The starting design was an 82-residue minibinder that laid three strands and a helix against a glutathione transferase from Sciaridae.

Target sequence: MTMAPKITLYYMPVSPASRSVVLVAKTLNIQLDLREIDISRGEHMTPEFLKLNPQHTLPALDDNGTVIIDSHAINAYLCDKFAPNHSLYPKDLVKRAQINSRLHFDTTLYARIRYLYEPIYEGSSKMPANNITLVTKCWDILEAFLANGNFLCGNELTLADFACICNFYAINSFAPVDRRNHAKLIRWIQRMGEIPHFYKVVDLEESKAHQRYIRYLMETNSTF

Starting binder sequence: DEAERQAREYARKNKLDDSQYRRVLEAFRRAHAVIRRRAEASGAEAELQRMKIEFFDGKVVLHLALRTGGEERKYNFLFSDN

Co-folded model of the target and the binder:
Amino acid sequence: MTMAPKITLYYMPVSPASRSVVLVAKTLNIQLDLREIDISRGEHMTPEFLKLNPQHTLPALDDNGTVIIDSHAINAYLCDKFAPNHSLYPKDLVKRAQINSRLHFDTTLYARIRYLYEPIYEGSSKMPANNITLVTKCWDILEAFLANGNFLCGNELTLADFACICNFYAINSFAPVDRRNHAKLIRWIQRMGEIPHFYKVVDLEESKAHQRYIRYLMETNSTF
Amino acid sequence: DEAERQAREYARKNKLDDSQYRRVLEAFRRAHAVIRRRAEASGAEAELQRMKIEFFDGKVVLHLALRTGGEERKYNFLFSDN
Repeated sequence: MTMAPKITLYYMPVSPASRSVVLVAKTLNIQLDLREIDISRGEHMTPEFLKLNPQHTLPALDDNGTVIIDSHAINAYLCDKFAPNHSLYPKDLVKRAQINSRLHFDTTLYARIRYLYEPIYEGSSKMPANNITLVTKCWDILEAFLANGNFLCGNELTLADFACICNFYAINSFAPVDRRNHAKLIRWIQRMGEIPHFYKVVDLEESKAHQRYIRYLMETNSTF
Repeated sequence: DEAERQAREYARKNKLDDSQYRRVLEAFRRAHAVIRRRAEASGAEAELQRMKIEFFDGKVVLHLALRTGGEERKYNFLFSDN
């Protein structure tokens, strides 16, 4: 029996924030004890989980009693603790500031995705066109970030790329990229797909199924 | 229990097989649990307004509309293979 370190990730498989953590961990060869939390069964609100994370949010990392929440903070923690010299999150002051800036942009992108999905889960049958436009404006911004490099912060893969690609696949059928206006973004999406183990973590069929489920809810909510 | 009685009645009426019955039983149990949890969280009685069970992509979907303290809230739950 090995006394493997207990680094536990409480997560939802379809959550883009959760996927970004799993993807970073696999890229860094960090073994995580994956614990799926079923929000529909209220598992994020049990007394046991609330002791761990009073905010009851996912993903949540537990590193032997040290609890980190927010996927961006989790990924920074994993890089700094287990791979401090890795180019995903370098120590260079300027590069690190750029990555952090892109991660704050990703928070805005995620919030806009939530504005689209949360009303549907609460009975709405429609996604307002203005809210979809807020997401496609994020595609315009990602396109601009790619003006001078193959990735969001230059020519090397960073935490920013993992965060944004997971959010892209969470919403892409509702807010598609435009071949004419998003040529660099499309090439970046293709490059991200070439990363080892990418599609084991970012399960495109699961993403499509979730988006089909959202379309189903929109239809059935119109008559409920 | 009440959820099991409701699930058997639903299964008979809709001619469900055993696998479908088990998923629907879980949905009725979830409905009872959600109602109870809402009453506890609000300190007021949670009243079931509407409930619908559907099958989507081979899975059971439970829709609930509950009224608590004059406010109606809607929920949906997807029951995948256990």

All structures and outcomes described here were computed, not measured.

Binder strand residues E54, F56, V61, H63, N76 and L78 covered a helical target surface bearing Y213, Y216 and L217, while binder R50, K52, H63 and A65 surrounded target F224. On the binder's second helix, E26 formed a salt bridge with target R41, and R30 hydrogen-bonded to the backbone of target S40.

## Trial 1: D57->E

D57->E was predicted to be favorable for binding and was carried forward. In this binder loop, aspartate had only grazed target R212. Glutamate, one methylene longer, formed a salt bridge with it, which apparently outweighed the loss of binder K52's hydrogen bond to target T220.

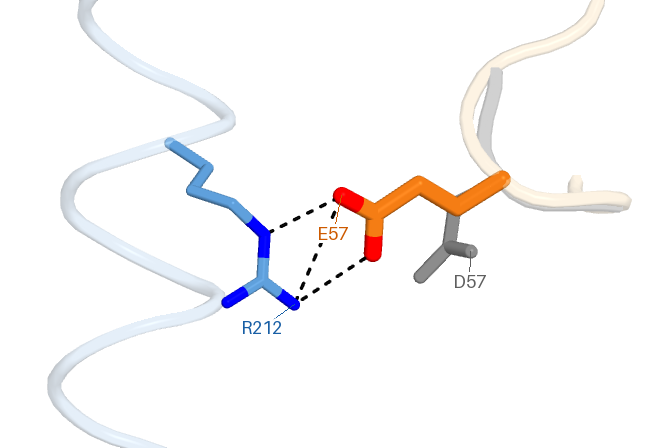
D57->E beside target R212, with the old side chain gray, the new one orange and the target residue blue. Only one of the repeated predictions is pictured each time, with dashes for its possible hydrogen bonds; some don't hold up in repeat predictions, and the text doesn't count them.

## Trial 2: R30->L/N76->W/F77->H

R30->L/N76->W/F77->H rendered the binder far less potent in the prediction and was discarded. On the third strand, tryptophan spread over target Y121 to G123, L217 and N221, but gave up asparagine's hydrogen bonds to target Y121 and Y213. Binder L30 and H77 made no steady contact. The added packing seemingly could not repay the lost polar bonds.

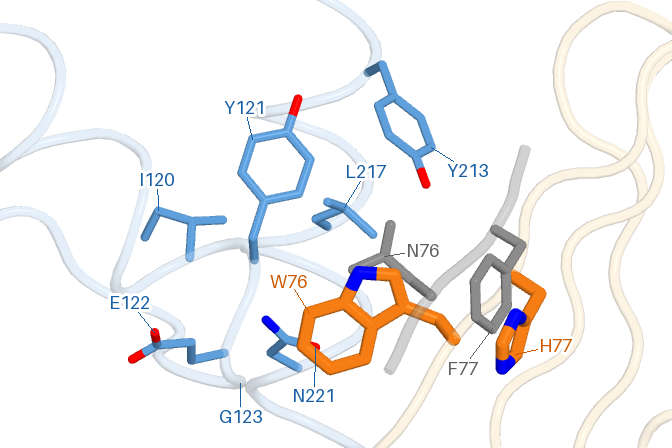
N76->W/F77->H near target Y121, Y213, L217 and N221.

## Trial 3: E57->K/L64->M

The E57->K/L64->M form was computed to perform far worse than the best design so far. It could not be placed reliably on the target. Lysine plausibly turned attraction to target R212 into repulsion, although an effect of methionine on the second strand could not be excluded.

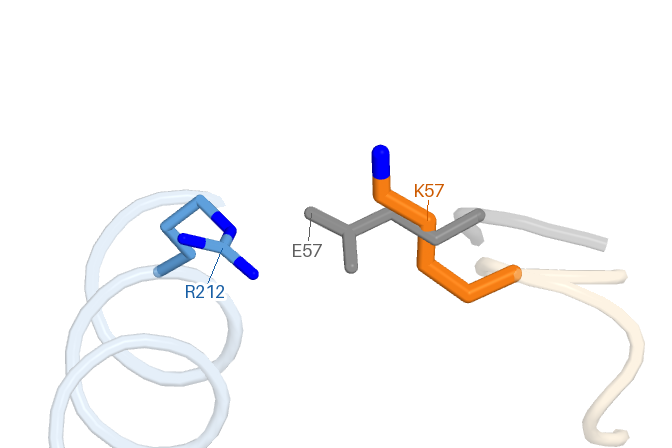
E57->K with target R212.

## Trial 4: R30->S/F56->I/L64->G

The R30->S/F56->I/L64->G variant, built from the best design so far, was predicted to be much the weaker binder. No dependable binding geometry emerged. The mutations removed the arginine bonded to target S40 and the ring resting on target R212, Y213 and Y216, and glycine may have destabilized the second strand.

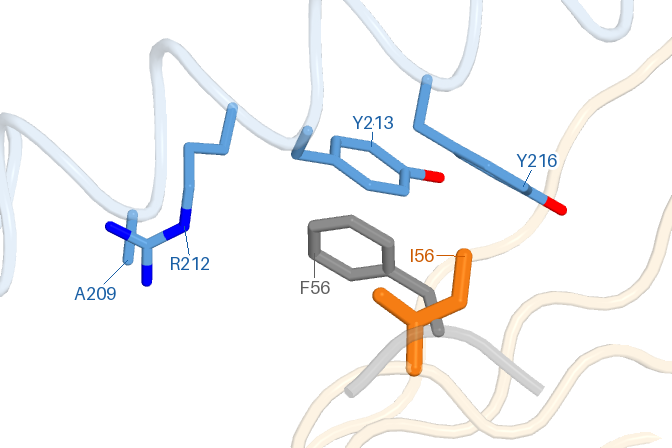
F56->I, laid onto the earlier design's pose, with target R212, Y213 and Y216.

## Trial 5: E54->H/H63->I/N76->A

E54->H/H63->I/N76->A was modelled as strongly unfavorable for binding. Binder H54 preserved glutamate's hydrogen bond to target Y216. I63 and A76 retained some packing but lost their predecessors' bonds to target Y216, Y121 and Y213, suggesting that these strand positions needed polar side chains.

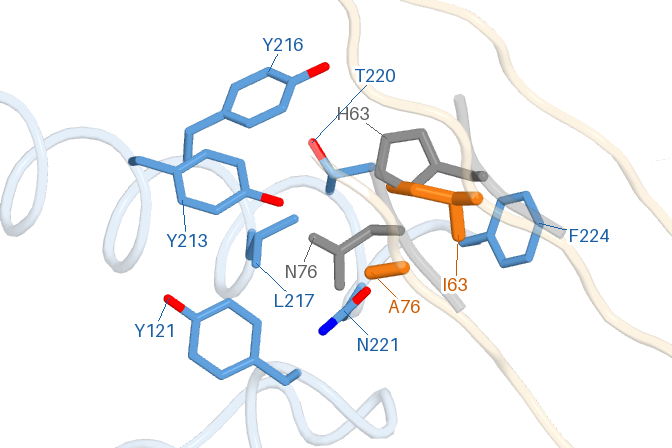
H63->I/N76->A among target Y121, Y213, Y216 and F224.

## Trial 6: N14->H/H63->Q/N76->S

N14->H/H63->Q/N76->S raised the binder's predicted potency, and all three mutations were kept. Binder Q63 exchanged histidine's hydrogen bond to target Y216 for bonds to target T220 and N221. S76 added a backbone-to-backbone bond with target Y121, and nearby binder L78 gained a backbone bond to target S40. The small serine may have let the third strand settle closer, though no mutation was tested alone. Position 14, in the first helix, stayed out of steady contact.

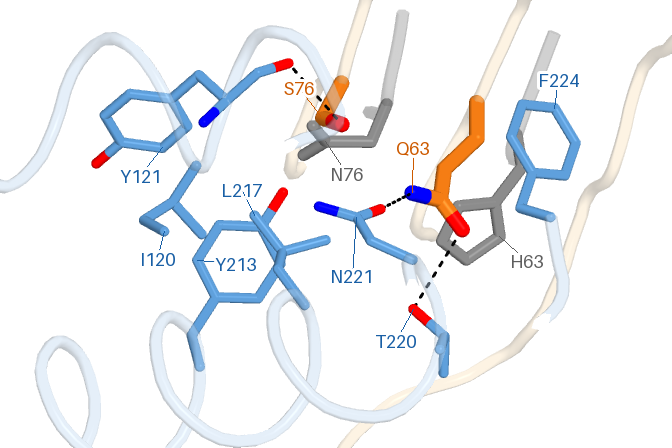
H63->Q/N76->S with target Y121, L217, T220 and N221.

## Trial 7: R30->L/V34->T/S76->N

The R30->L/V34->T/S76->N form was predicted to perform far worse than the best design so far. Leucine lost arginine's bond to target S40, while helix position 34 remained off the interface. With asparagine restored, the backbone pairing with target Y121 disappeared, as did the bonds from binder Q63 and L78 to target T220 and S40. These combined losses probably explained the drop.

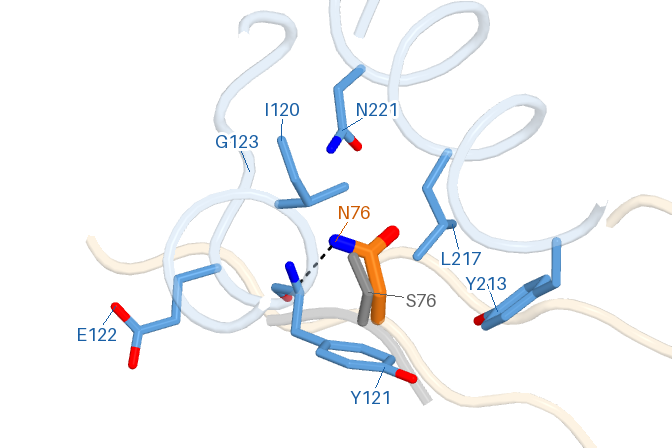
S76->N near target Y121, Y213 and L217.

## Trial 8: E26->D/Y75->F/S76->N

Made from the best design so far, the E26->D/Y75->F/S76->N variant was the weaker binder in the calculation. Aspartate still touched target R41 but seemed too short for the salt bridge. Binder F75, like tyrosine, only brushed target Y121. N76 kept the backbone pairing this time, but binder Q63 again lost its bond to target T220.

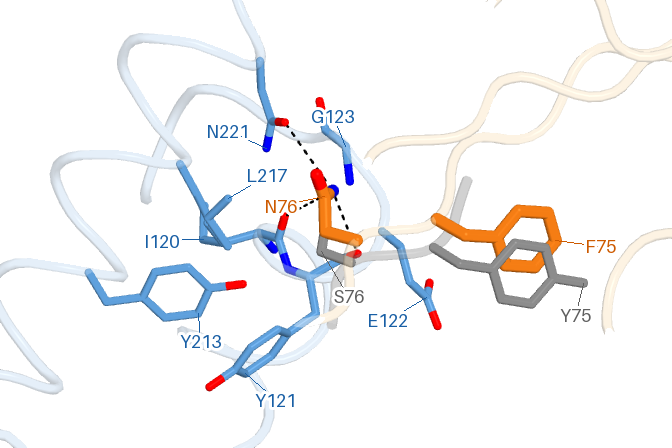
Y75->F/S76->N near target Y121, G123 and L217.

## Trial 9: Y75->F

Y75->F alone was predicted to be roughly neutral for binding and was not adopted. Either ring on the third strand barely reached target Y121, so the hydroxyl appeared dispensable. The preceding decline therefore more likely came from E26->D, S76->N or both.

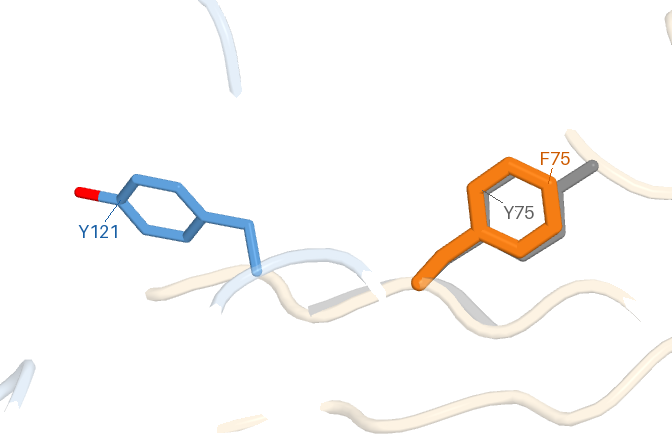
Y75->F beside target Y121.

## Trial 10: R37->M/N82->R

R37->M/N82->R rendered the binder more potent in the model, and both mutations were retained. The terminal asparagine had scarcely touched target R41. Arginine lay against that residue, despite their like charges, and formed a salt bridge with target E43. This was the likelier source of the gain, since helix position 37 made no steady contact before or after.

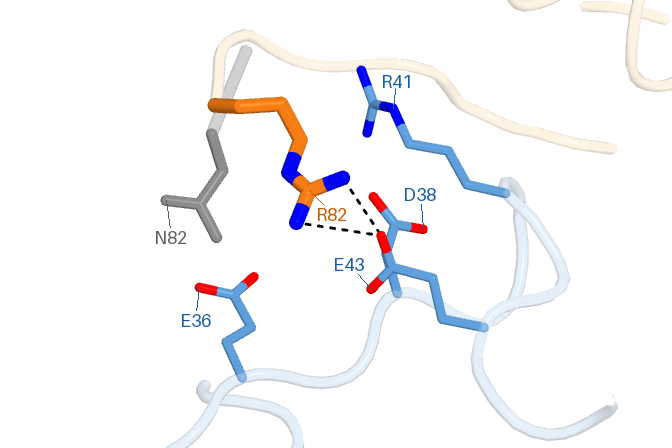
N82->R with target D38, R41 and E43.

## Trial 11: K74->Y/F77->Q/L78->Y

Against the target, the K74->Y/F77->Q/L78->Y form was computed to fare far worse than the best design so far. Binder Y74 packed more widely and bonded to target N221 in place of the F224 backbone. Q77 and Y78 kept their packing, but this strand lost backbone bonds to target S40 and Y121, suggesting that it sat less well.

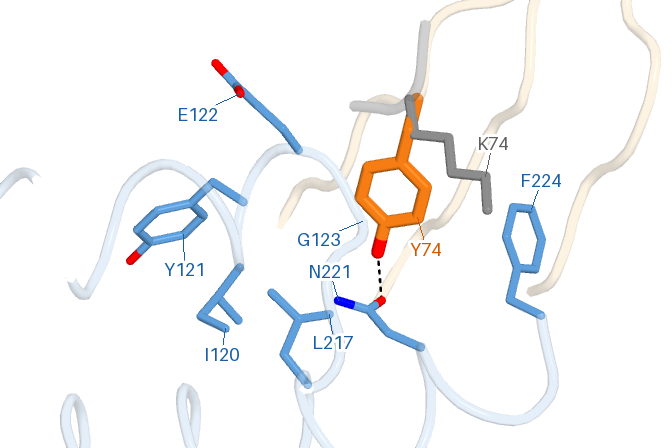
K74->Y among target Y121, G123, N221 and F224.

## Trial 12: R82->I

The R82->I variant was expected to bind more weakly than the best design so far. Isoleucine at the binder's terminus hardly reached target R41 and could not pair with target E43. This single mutation supported a contribution from the long, charged arginine.

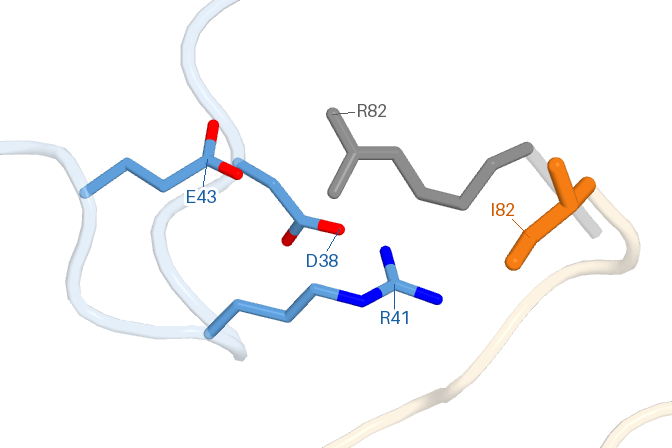
R82->I near target D38, R41 and E43.

## Trial 13: F56->L/R82->K

F56->L/R82->K was predicted to be highly unfavorable for binding. On the first strand, leucine still met target Y213 and Y216 but not R212, and binder E54 lost its bond to target Y216. Lysine made no steady contact, so positive charge alone seemed insufficient at the terminus. The two effects were not separated.

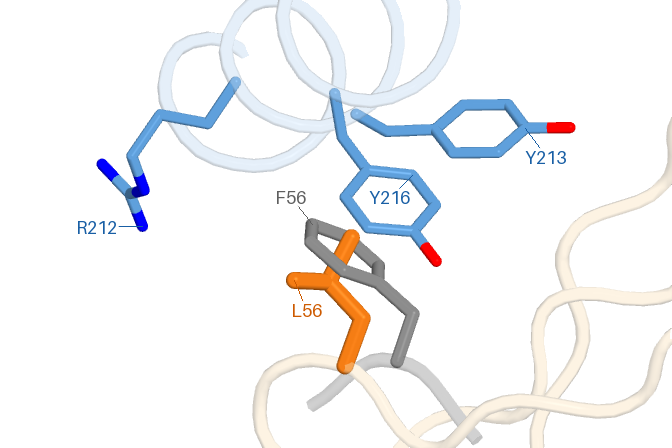
F56->L with target R212, Y213 and Y216.

## Trial 14: E57->V/Y75->V

E57->V/Y75->V left the binder far less potent in the calculation. The loop's salt bridge to target R212 vanished, along with binder F56's contact with that residue, which probably drove the decline. Binder V75 remained marginal to target Y121, though losing the ring may also have mattered.

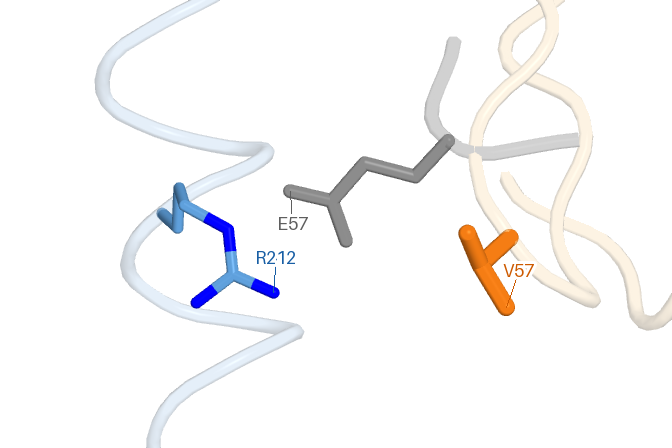
E57->V beside target R212.

## Trial 15: E57->R/Q63->M

The E57->R/Q63->M form was modelled as performing worse than the best design so far. Arginine lay against target R212, replacing a salt bridge with like charges. Methionine touched target T220 and F224 without glutamine's hydrogen bonds. Either polar loss could have been responsible.

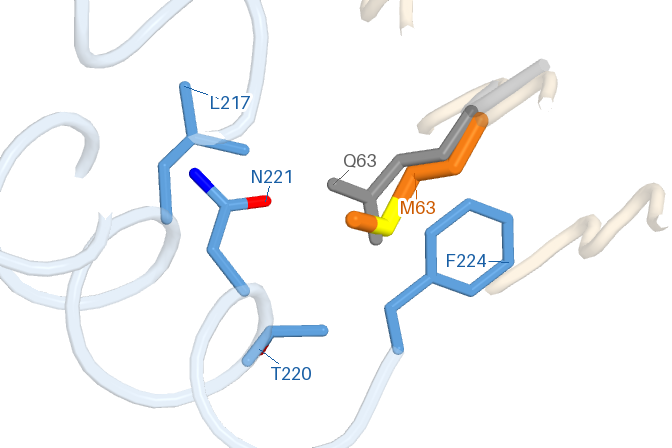
Q63->M with target T220, N221 and F224.

## Trial 16: F77->Y

The F77->Y variant of the best design so far was predicted to be a much weaker binder. Both rings rested on target S40, so the local contact did not explain the result. Elsewhere, binder R30 traded its bond to the target S40 backbone for other contacts, including a salt bridge with target D38. Binder E26 lost packing against target R41, and binder Q63 lost its bond to target T220. The added hydroxyl may have disturbed the fit indirectly.

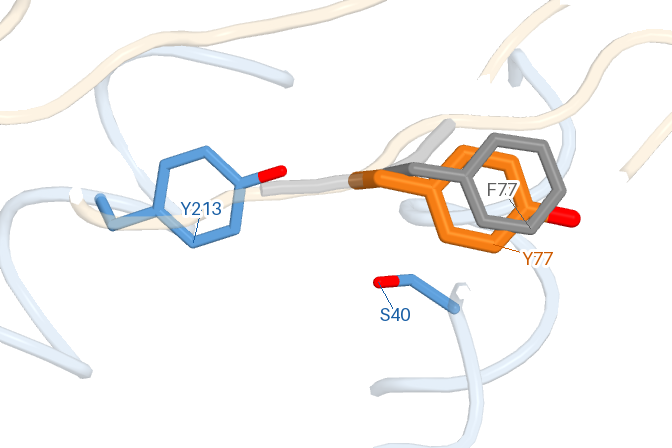
F77->Y near target S40 and Y213.

## The final design and the target's preferences

The best design overall came from trial 10 and carried N14->H/R37->M/D57->E/H63->Q/N76->S/N82->R. It was predicted to bind far better than the start, with a confidently modelled interface.

Final binder sequence: DEAERQAREYARKHKLDDSQYRRVLEAFRRAHAVIRMRAEASGAEAELQRMKIEFFEGKVVLQLALRTGGEERKYSFLFSDR

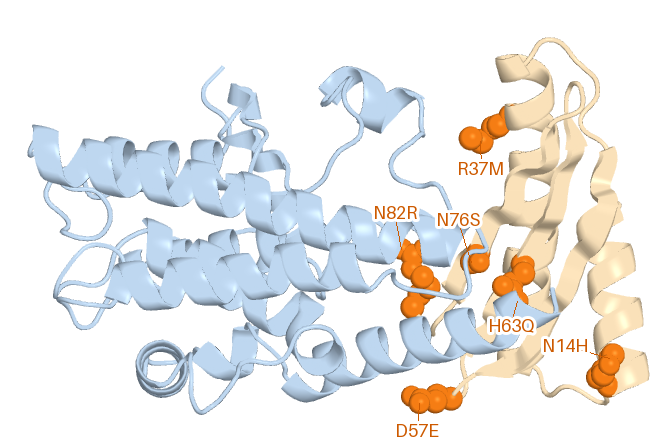
The final complex, with the target pale blue, the binder pale orange and side chains that differ from the start as orange spheres.

The predictions favored a hydrophobic center, with binder F56, V61 and L78 covering the patch formed by target Y213 and Y216. Beside it, they favored a polar glutamine at binder position 63 for target T220 and N221, and a small serine at 76 against the target Y121 backbone. Long charged side chains suited the rim: binder E57 for target R212, E26 for target R41, R30 for the target S40 backbone and R82 for target E43.

The predictions disfavored tyrosine in place of binder F77 and isoleucine in place of R82, each tested alone. Combined mutations also argued against removing the negative charge at binder position 57, shortening E26, R30 or F56, and trading the hydrogen bonds at 63 and 76 for nonpolar packing.